Client: The target is S-adenosylmethionine decarboxylase or arginine decarboxylase from Bacillales, possibly a single domain of it.

Target sequence: MYKRILHDGKLCYGKHAMFHLVNCNEHILSIEAVQTFITALVQEIKMVAFGGCQCFRFGEGDEIGLSGVQLIYTSSITIHTNDLHREGYLDVFSCKDFSEDQVTDSINKFFLPERVECQTIFRE

Starting minibinder: GKKSPKEIAEEKLAAFEAAGKPSSPKSMEPYILLFLISKTLGVPSQKRLEVLNEFAEGKLTLKEAAEKLMASQ

Predicted structure:
Amino acid sequence: MYKRILHDGKLCYGKHAMFHLVNCNEHILSIEAVQTFITALVQEIKMVAFGGCQCFRFGEGDEIGLSGVQLIYTSSITIHTNDLHREGYLDVFSCKDFSEDQVTDSINKFFLPERVECQTIFRE
Amino acid sequence: GKKSPKEIAEEKLAAFEAAGKPSSPKSMEPYILLFLISKTLGVPSQKRLEVLNEFAEGKLTLKEAAEKLMASQ
Repeated sequence: MYKRILHDGKLCYGKHAMFHLVNCNEHILSIEAVQTFITALVQEIKMVAFGGCQCFRFGEGDEIGLSGVQLIYTSSITIHTNDLHREGYLDVFSCKDFSEDQVTDSINKFFLPERVECQTIFRE
Repeated sequence: GKKSPKEIAEEKLAAFEAAGKPSSPKSMEPYILLFLISKTLGVPSQKRLEVLNEFAEGKLTLKEAAEKLMASQ
């Protein structure tokens, strides 16, 4: 079935959860840490990775940070970070349901942020 | 005296096990341990990702994954 997530009486294609990670520990500055976190998260939320986790540092000055991407069979996980502010923007988009609370819990364990904010949109 | 990177990594694994932390690839804690062990040992990125993926796929126990990282030195 192509659209299988039921939300407010409507079948949707996917769930898109957006997380703002505020004032993280030093792991947010490390390609290796970000790759490890995403690999672990895929397993924790019971998704299946498609290919490797790519993560690159680029940008200049106040904009320098990391961008990571992991395809999953049910769509994708991406993260974009800022070095100076130790902030991250994590997107989990999937046509298979997952727990935002579990993702938040994992973020807190790995990155120890001052706070995590989450917004969820259902994609028709 | 000064401990070698391998001795430090072994201590981290032992402390993790002694604390009774979850060892399942479905939990975040073992990945934090494997990251710290890899960093301590200076494991090249390709080898670290290879071992990490094998652990995530259930092909290695946590202890086996940690030992494989240590053996890559």

Consultant: All structures here, and all verdicts on whether binding rises, falls or holds, are computed rather than measured.

Client: What does S38A do to the binder?

Consultant: It brings a predicted gain and joins the parent sequence. Neither serine nor alanine at this helix 2 position steadily touches the target, though binder Ser45 now rests against target Glu32. Alanine favors helices, so the benefit may be indirect.

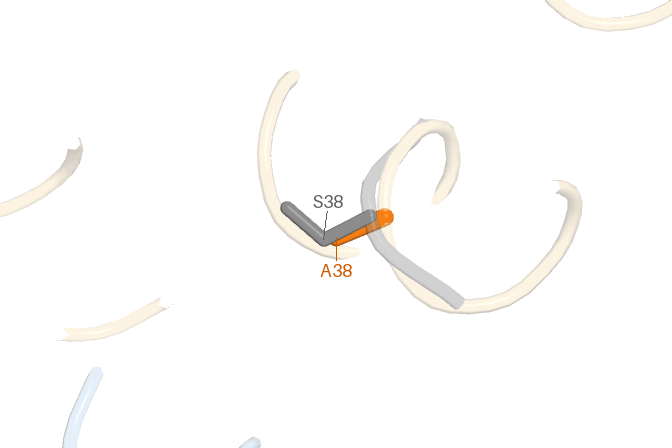
S38A, with the old side chain gray and the new orange; target residues, blue in other close-ups, are too distant to appear. Throughout, dashed lines are the polar contacts of just the one model drawn; the text goes by what most predictions agree on, which may be fewer bonds.

Client: What about P25V, I32A, F35S and L52F together?

Consultant: That is a large predicted loss, with no reliable placement on the target. In the parent sequence, Ile32 lies against target Lys109 and Phe110, and Phe35 against target His27, Glu32, Ala33 and Thr36. Shrinking both plausibly removes helix 2 packing, but no swap can be blamed individually.

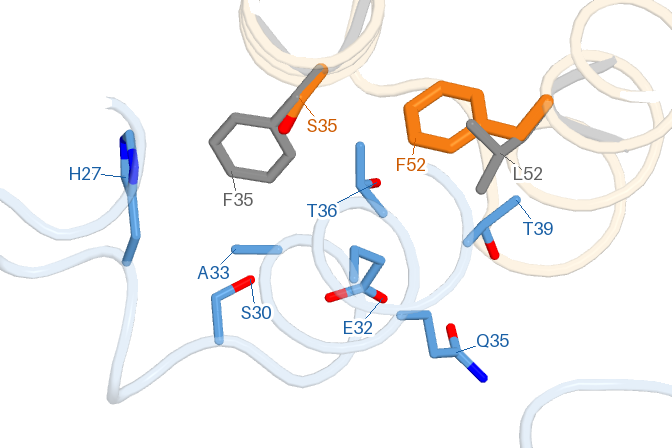
F35S and L52F overlaid on the parent's pose, near target His27, Glu32, Thr36 and Thr39.

Client: And K21D, E29D and F35Y?

Consultant: The predicted loss is large, and the binding geometry is uncertain. Binder Glu29 normally forms a salt bridge with target Lys109, which the shorter aspartate may struggle to reach. Tyrosine also adds a polar hydroxyl to a packed ring. Binder Lys21 has no stable contact to lose.

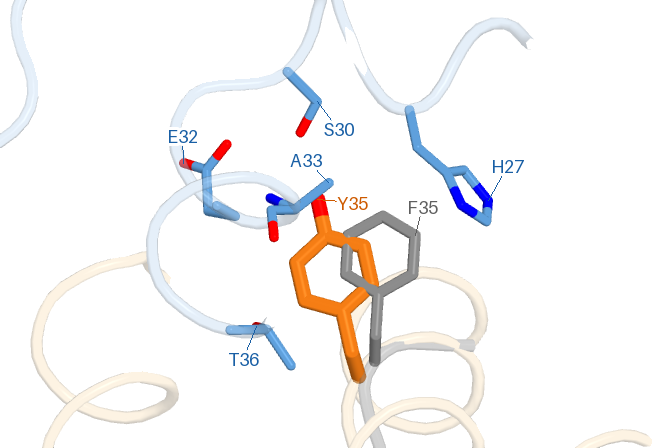
F35Y overlaid on the parent's pose, near target His27, Glu32, Ala33 and Thr36.

Client: How does the candidate with M28V, E29L and L52F fare?

Consultant: It suffers a large predicted loss and cannot be placed with confidence. The parent's Met28 nestles among target Phe37, Ala40, Lys109 and Phe110. Valine has less reach, and leucine at binder position 29 cannot form a salt bridge. Either could contribute, as could the added bulk at 52.

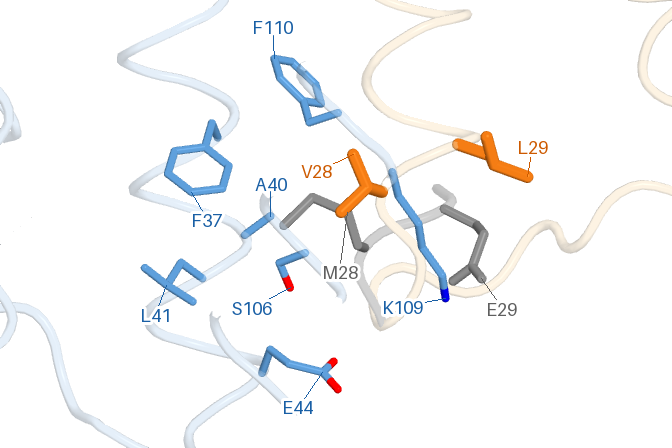
M28V and E29L beside target Phe37, Ala40, Lys109 and Phe110.

Client: What happens with K26D alone?

Consultant: Predicted binding is essentially unchanged, so the parent sequence stays. In the binder's loop, Lys26 hydrogen-bonds to target Gln43, whereas aspartate forms a salt bridge with target Lys46. One polar contact seems to compensate for the other.

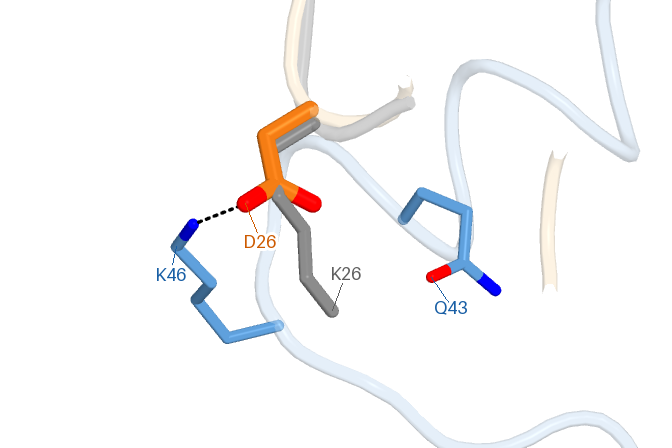
K26D with target Gln43 and Lys46.

Client: What of M28Y, N53T and A56H?

Consultant: A large predicted loss follows, with no dependable bound structure. Tyrosine may fit poorly where binder Met28 meets the target's aromatic rings, and histidine may crowd the spot where binder Ala56 meets target Gln43. Binder Asn53 only grazes target Thr39 beforehand.

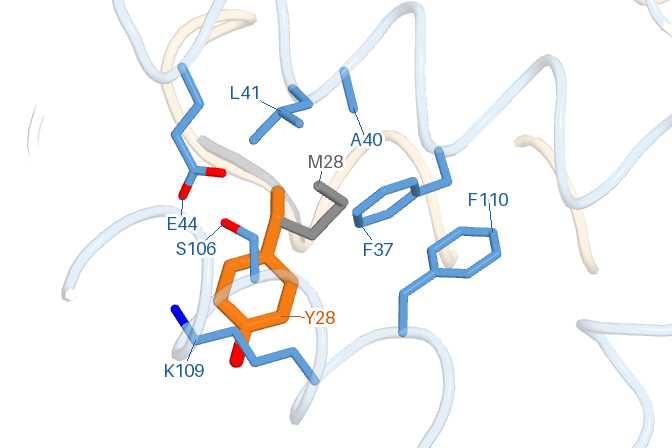
M28Y overlaid on the parent's pose, near target Phe37, Ala40 and Phe110.

Client: And M28T, F35Q and L49A?

Consultant: This candidate shows a large predicted loss, and its placement is unresolved. Binder Met28 and Phe35 both become polar, probably weakening hydrophobic packing. The parent's Leu49 merely brushes target Gln35 and Cys53.

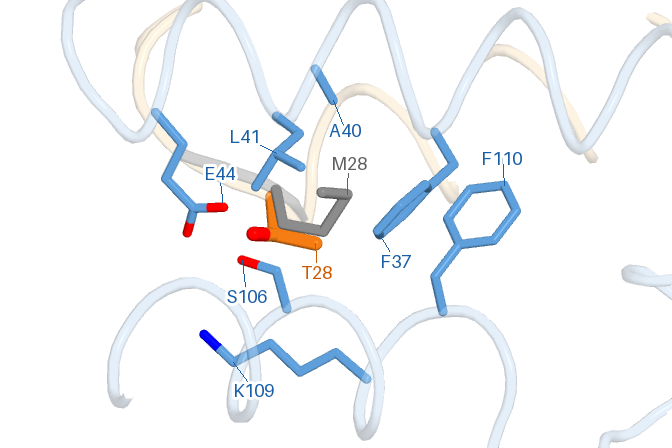
M28T overlaid on the parent's pose, near target Phe37, Ala40 and Phe110.

Client: What comes of M28V, I32D and L49H?

Consultant: They produce a large predicted loss, leaving no trustworthy contacts to inspect. Aspartate puts a charge where binder Ile32 covers target Phe110. Burying it could be costly despite the target's nearby Lys109, although the other swaps may matter too.

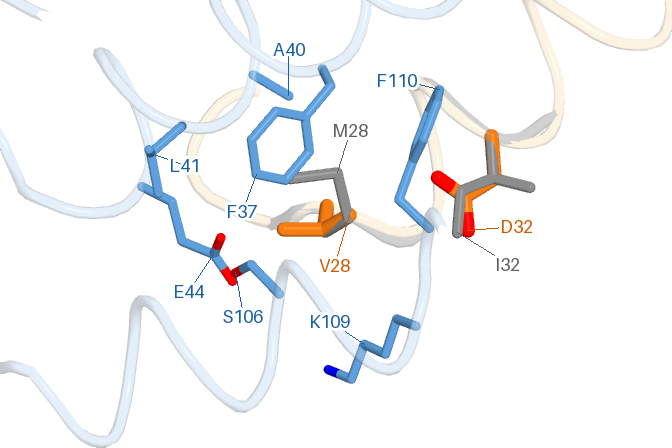
M28V and I32D overlaid on the parent's pose, near target Phe37, Lys109 and Phe110.

Client: How about Y31V, F35K, R48Y and A56Y?

Consultant: The result is a large predicted loss without a convincing bound arrangement. The binder gives up the Tyr31 ring on target Ala40 and the Phe35 ring on target Ala33. Meanwhile, tyrosines replace its Arg48, beside target Glu32, and its small Ala56. These effects cannot be separated.

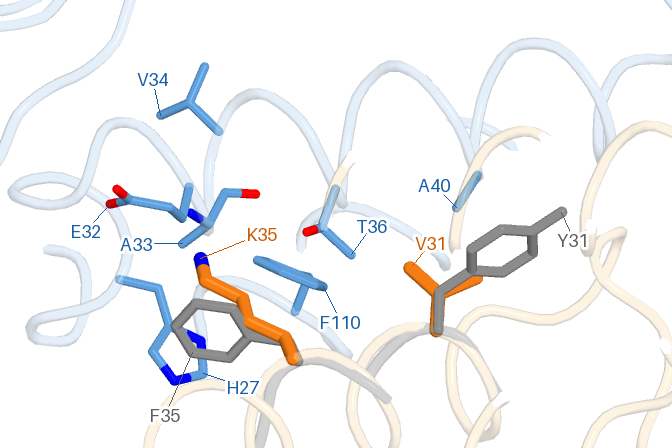
F35K and Y31V overlaid on the parent's pose, near target His27, Ala33, Thr36 and Ala40.

Client: What does N53Q do?

Consultant: Predicted binding holds level, and the swap is not kept. Both amides only skim target Thr39 from helix 3, so the extra length apparently adds little.

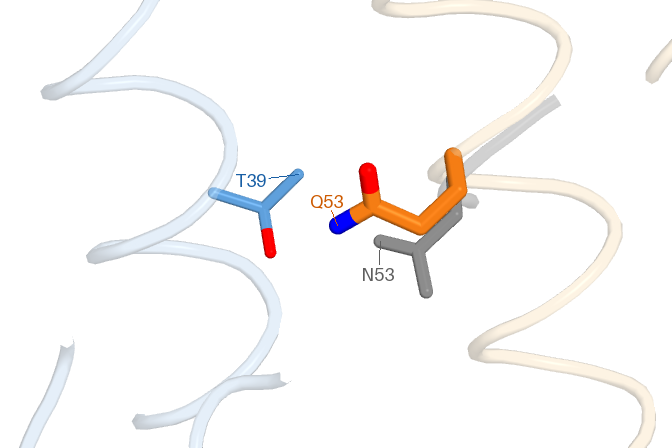
N53Q with target Thr39.

Client: And P25V, Y31A and F35Y?

Consultant: Together they give a large predicted loss and no well-defined complex. Alanine removes the binder ring that covers target Ala40, while the new hydroxyl at 35 may be hard to accommodate. Replacing binder Pro25, which lightly touches target Gln43, could also alter the loop.

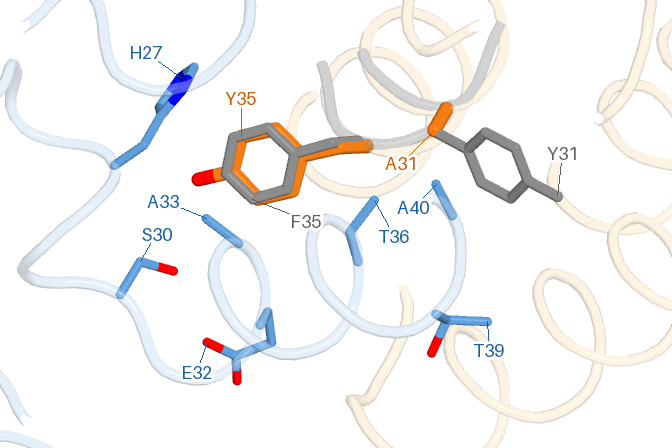
F35Y and Y31A with target His27, Ala33, Thr36 and Ala40.

Client: Where do M28V, S45K and N53L lead?

Consultant: To a predicted loss. Binder Val28 touches target Ser106 and Lys109 but lacks methionine's contacts with target Phe37, Ala40 and Phe110. That lost packing may outweigh the new salt bridge from binder Lys45 to target Glu32 and the added contact of binder Tyr31 with target Thr36. Binder position 53 remains marginal.

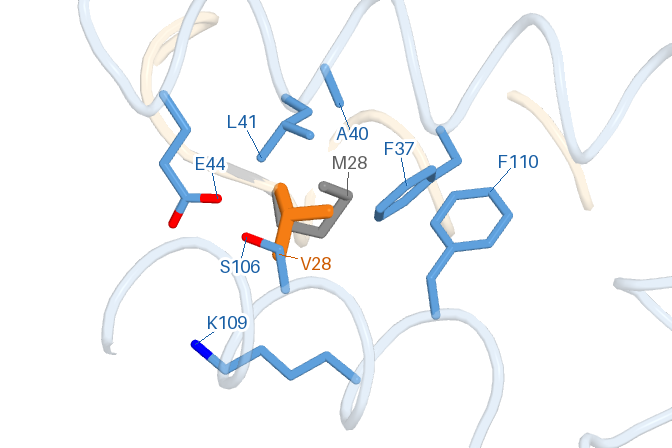
M28V with target Phe37, Ala40, Ser106, Lys109 and Phe110.

Client: What about P25K, K26D, S27N and Q46E?

Consultant: This candidate earns a predicted gain and becomes the parent sequence. Binder Lys25 takes over hydrogen bonding to target Gln43, while binder Asp26 pairs with target Lys46. The binder's Asn27 grazes target Glu44, and its Glu46 makes no lasting contact. Since K26D alone is neutral, the benefit may come from having the hydrogen bond and salt bridge together.

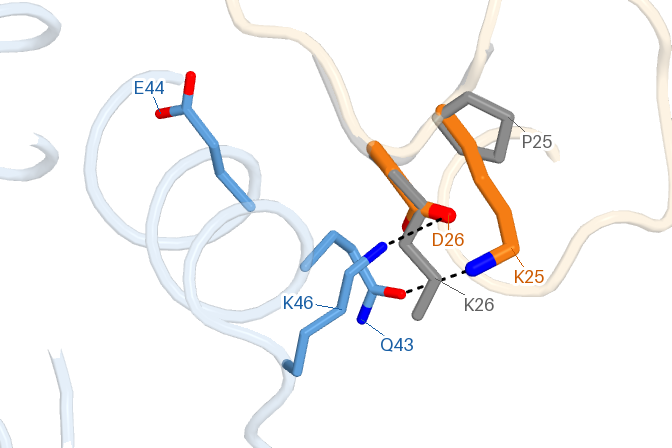
K26D and P25K with target Gln43, Glu44 and Lys46.

Client: And I8A, P30A and R48Y?

Consultant: There is a predicted gain, and all three are carried forward. On helix 3, Arg48 leans on target Glu32, whereas its replacement hydrogen-bonds to target Thr36. Binder positions 8 and 30 have no steady target contact before or after, though removing proline might stabilize helix 2. The credit cannot be divided.

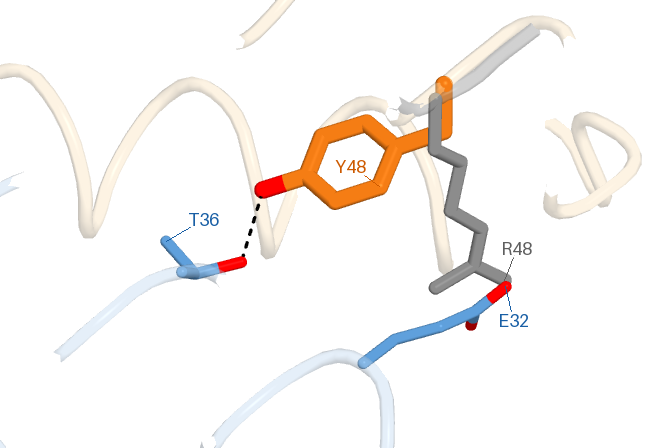
R48Y with target Glu32 and Thr36.

Client: How does D26E compare?

Consultant: It is a predicted tie, so the binder keeps Asp26. Glutamate trades the salt bridge for glancing contacts with target Gln43, Glu44 and Lys46, suggesting that the bridge itself contributes little.

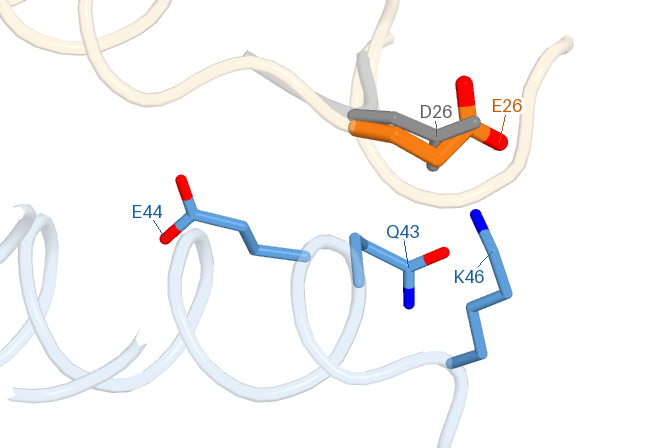
D26E with target Gln43, Glu44 and Lys46.

Client: What follows from M28L, F35L and Y48H?

Consultant: A large predicted loss. Binder Leu28 retains target Phe110 but loses Phe37, Ala40 and Glu44, with which the parent's Met28 now makes a backbone hydrogen bond. Binder Leu35 exchanges target His27 for Phe110, and binder His48 touches target Glu32 instead of bonding to Thr36. The binder's Glu29 and Ile32 also release target Lys109, suggesting that helix 2 sits differently.

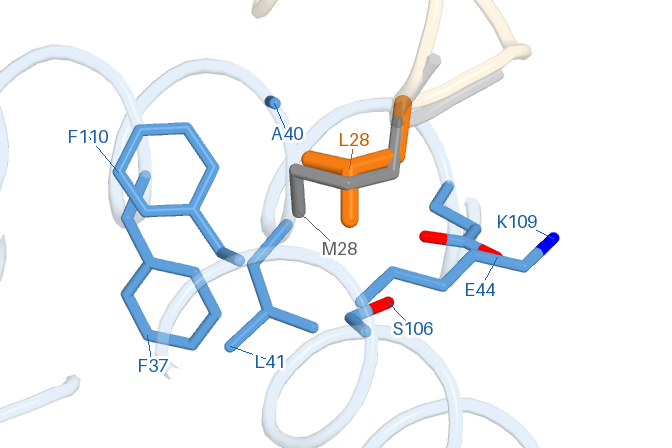
M28L with target Phe37, Ala40, Glu44, Lys109 and Phe110.

Client: What about L52F by itself?

Consultant: That swap alone causes a large predicted loss. Phenylalanine meets target Thr36 and Thr39 just as leucine does, but binder Leu49 loses its packing against target Gln35. The contacts hardly explain so big a drop; perhaps the ring displaces helix 3. It may also have hurt the earlier candidates containing it.

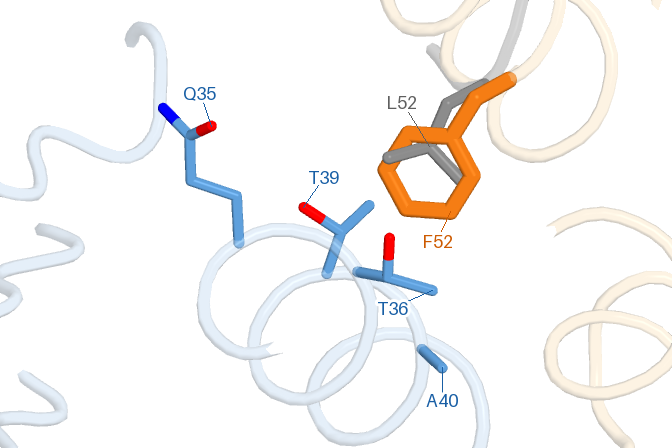
L52F with target Gln35, Thr36, Thr39 and Ala40.

Client: And M28S, I32F and A56N?

Consultant: Here the predicted loss is large. Binder Ser28 hydrogen-bonds to target Glu44 but provides none of methionine's packing. Binder Phe32 additionally reaches target His27, and binder Asn56 meets target Thr39 instead of Gln43. The binder's Tyr31 and Phe35 gain contacts, while its Lys25 loses target Gln43 and its Leu52 loses target Thr39. The new contacts apparently cannot replace the old.

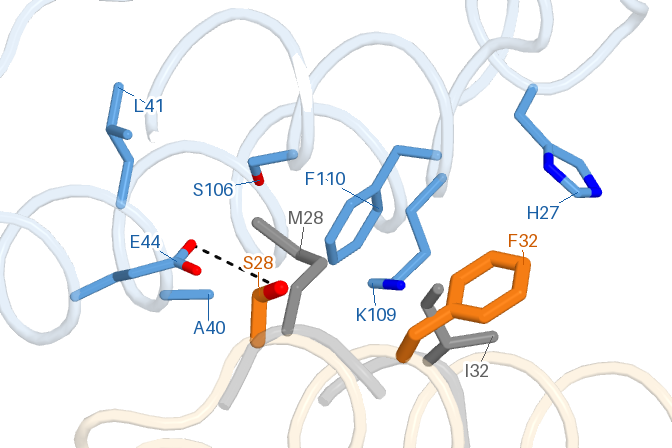
M28S and I32F with target His27, Glu44, Lys109 and Phe110.

Client: What does S45R change?

Consultant: Predicted binding stays about the same, and the parent sequence stands. Arginine still rests on target Glu32 but lacks serine's hydrogen bond, which therefore seems dispensable.

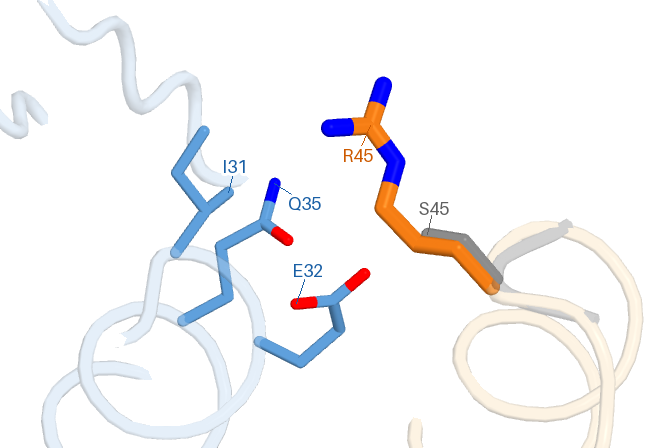
S45R with target Ile31, Glu32 and Gln35.

Client: Which design is best overall?

Consultant: The one carrying I8A, P25K, K26D, S27N, P30A, S38A, Q46E and R48Y. It shows a large predicted gain over the start, with a confidently modelled interface.

Final sequence: GKKSPKEAAEEKLAAFEAAGKPSSKDNMEAYILLFLIAKTLGVPSEKYLEVLNEFAEGKLTLKEAAEKLMASQ

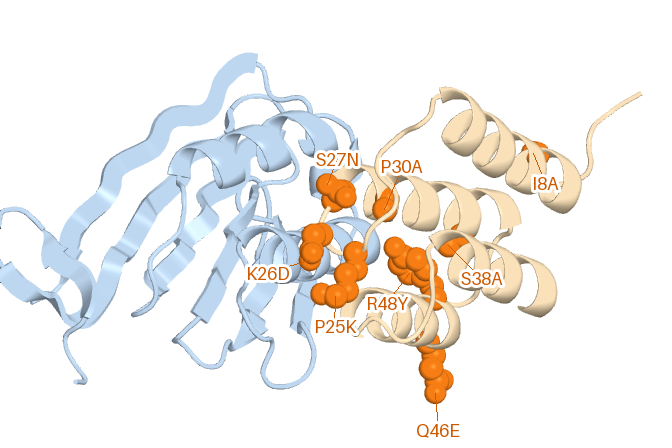
The final complex, with the target pale blue, the binder pale orange and side chains differing from the start as orange spheres.

Client: What does this target want from a binder?

Consultant: The predictions favor a hydrophobic face on binder helix 2: methionine at 28 for target Phe37, Ala40 and Phe110, tyrosine at 31 for target Ala40, isoleucine at 32 for target Lys109 and Phe110, and phenylalanine at 35 for target His27, Glu32 and Ala33. Alongside, binder Glu29 pairs with target Lys109. Every candidate altering these positions shows a predicted loss, though always with several swaps at once.

On helix 3, they favor leucine at 52 against target Thr36 and Thr39, and probably a small residue at 56 against target Gln43. Hydrogen bonds from binder Lys25 to target Gln43 and binder Tyr48 to target Thr36 accompany predicted gains, and alanine at 38 helps without steady contact. Binder positions 26, 45 and 53 tolerate the polar swaps tried singly.

The predictions argue most directly against phenylalanine at 52, and more broadly against shrinking, enlarging or adding polarity to the hydrophobic side chains of helix 2.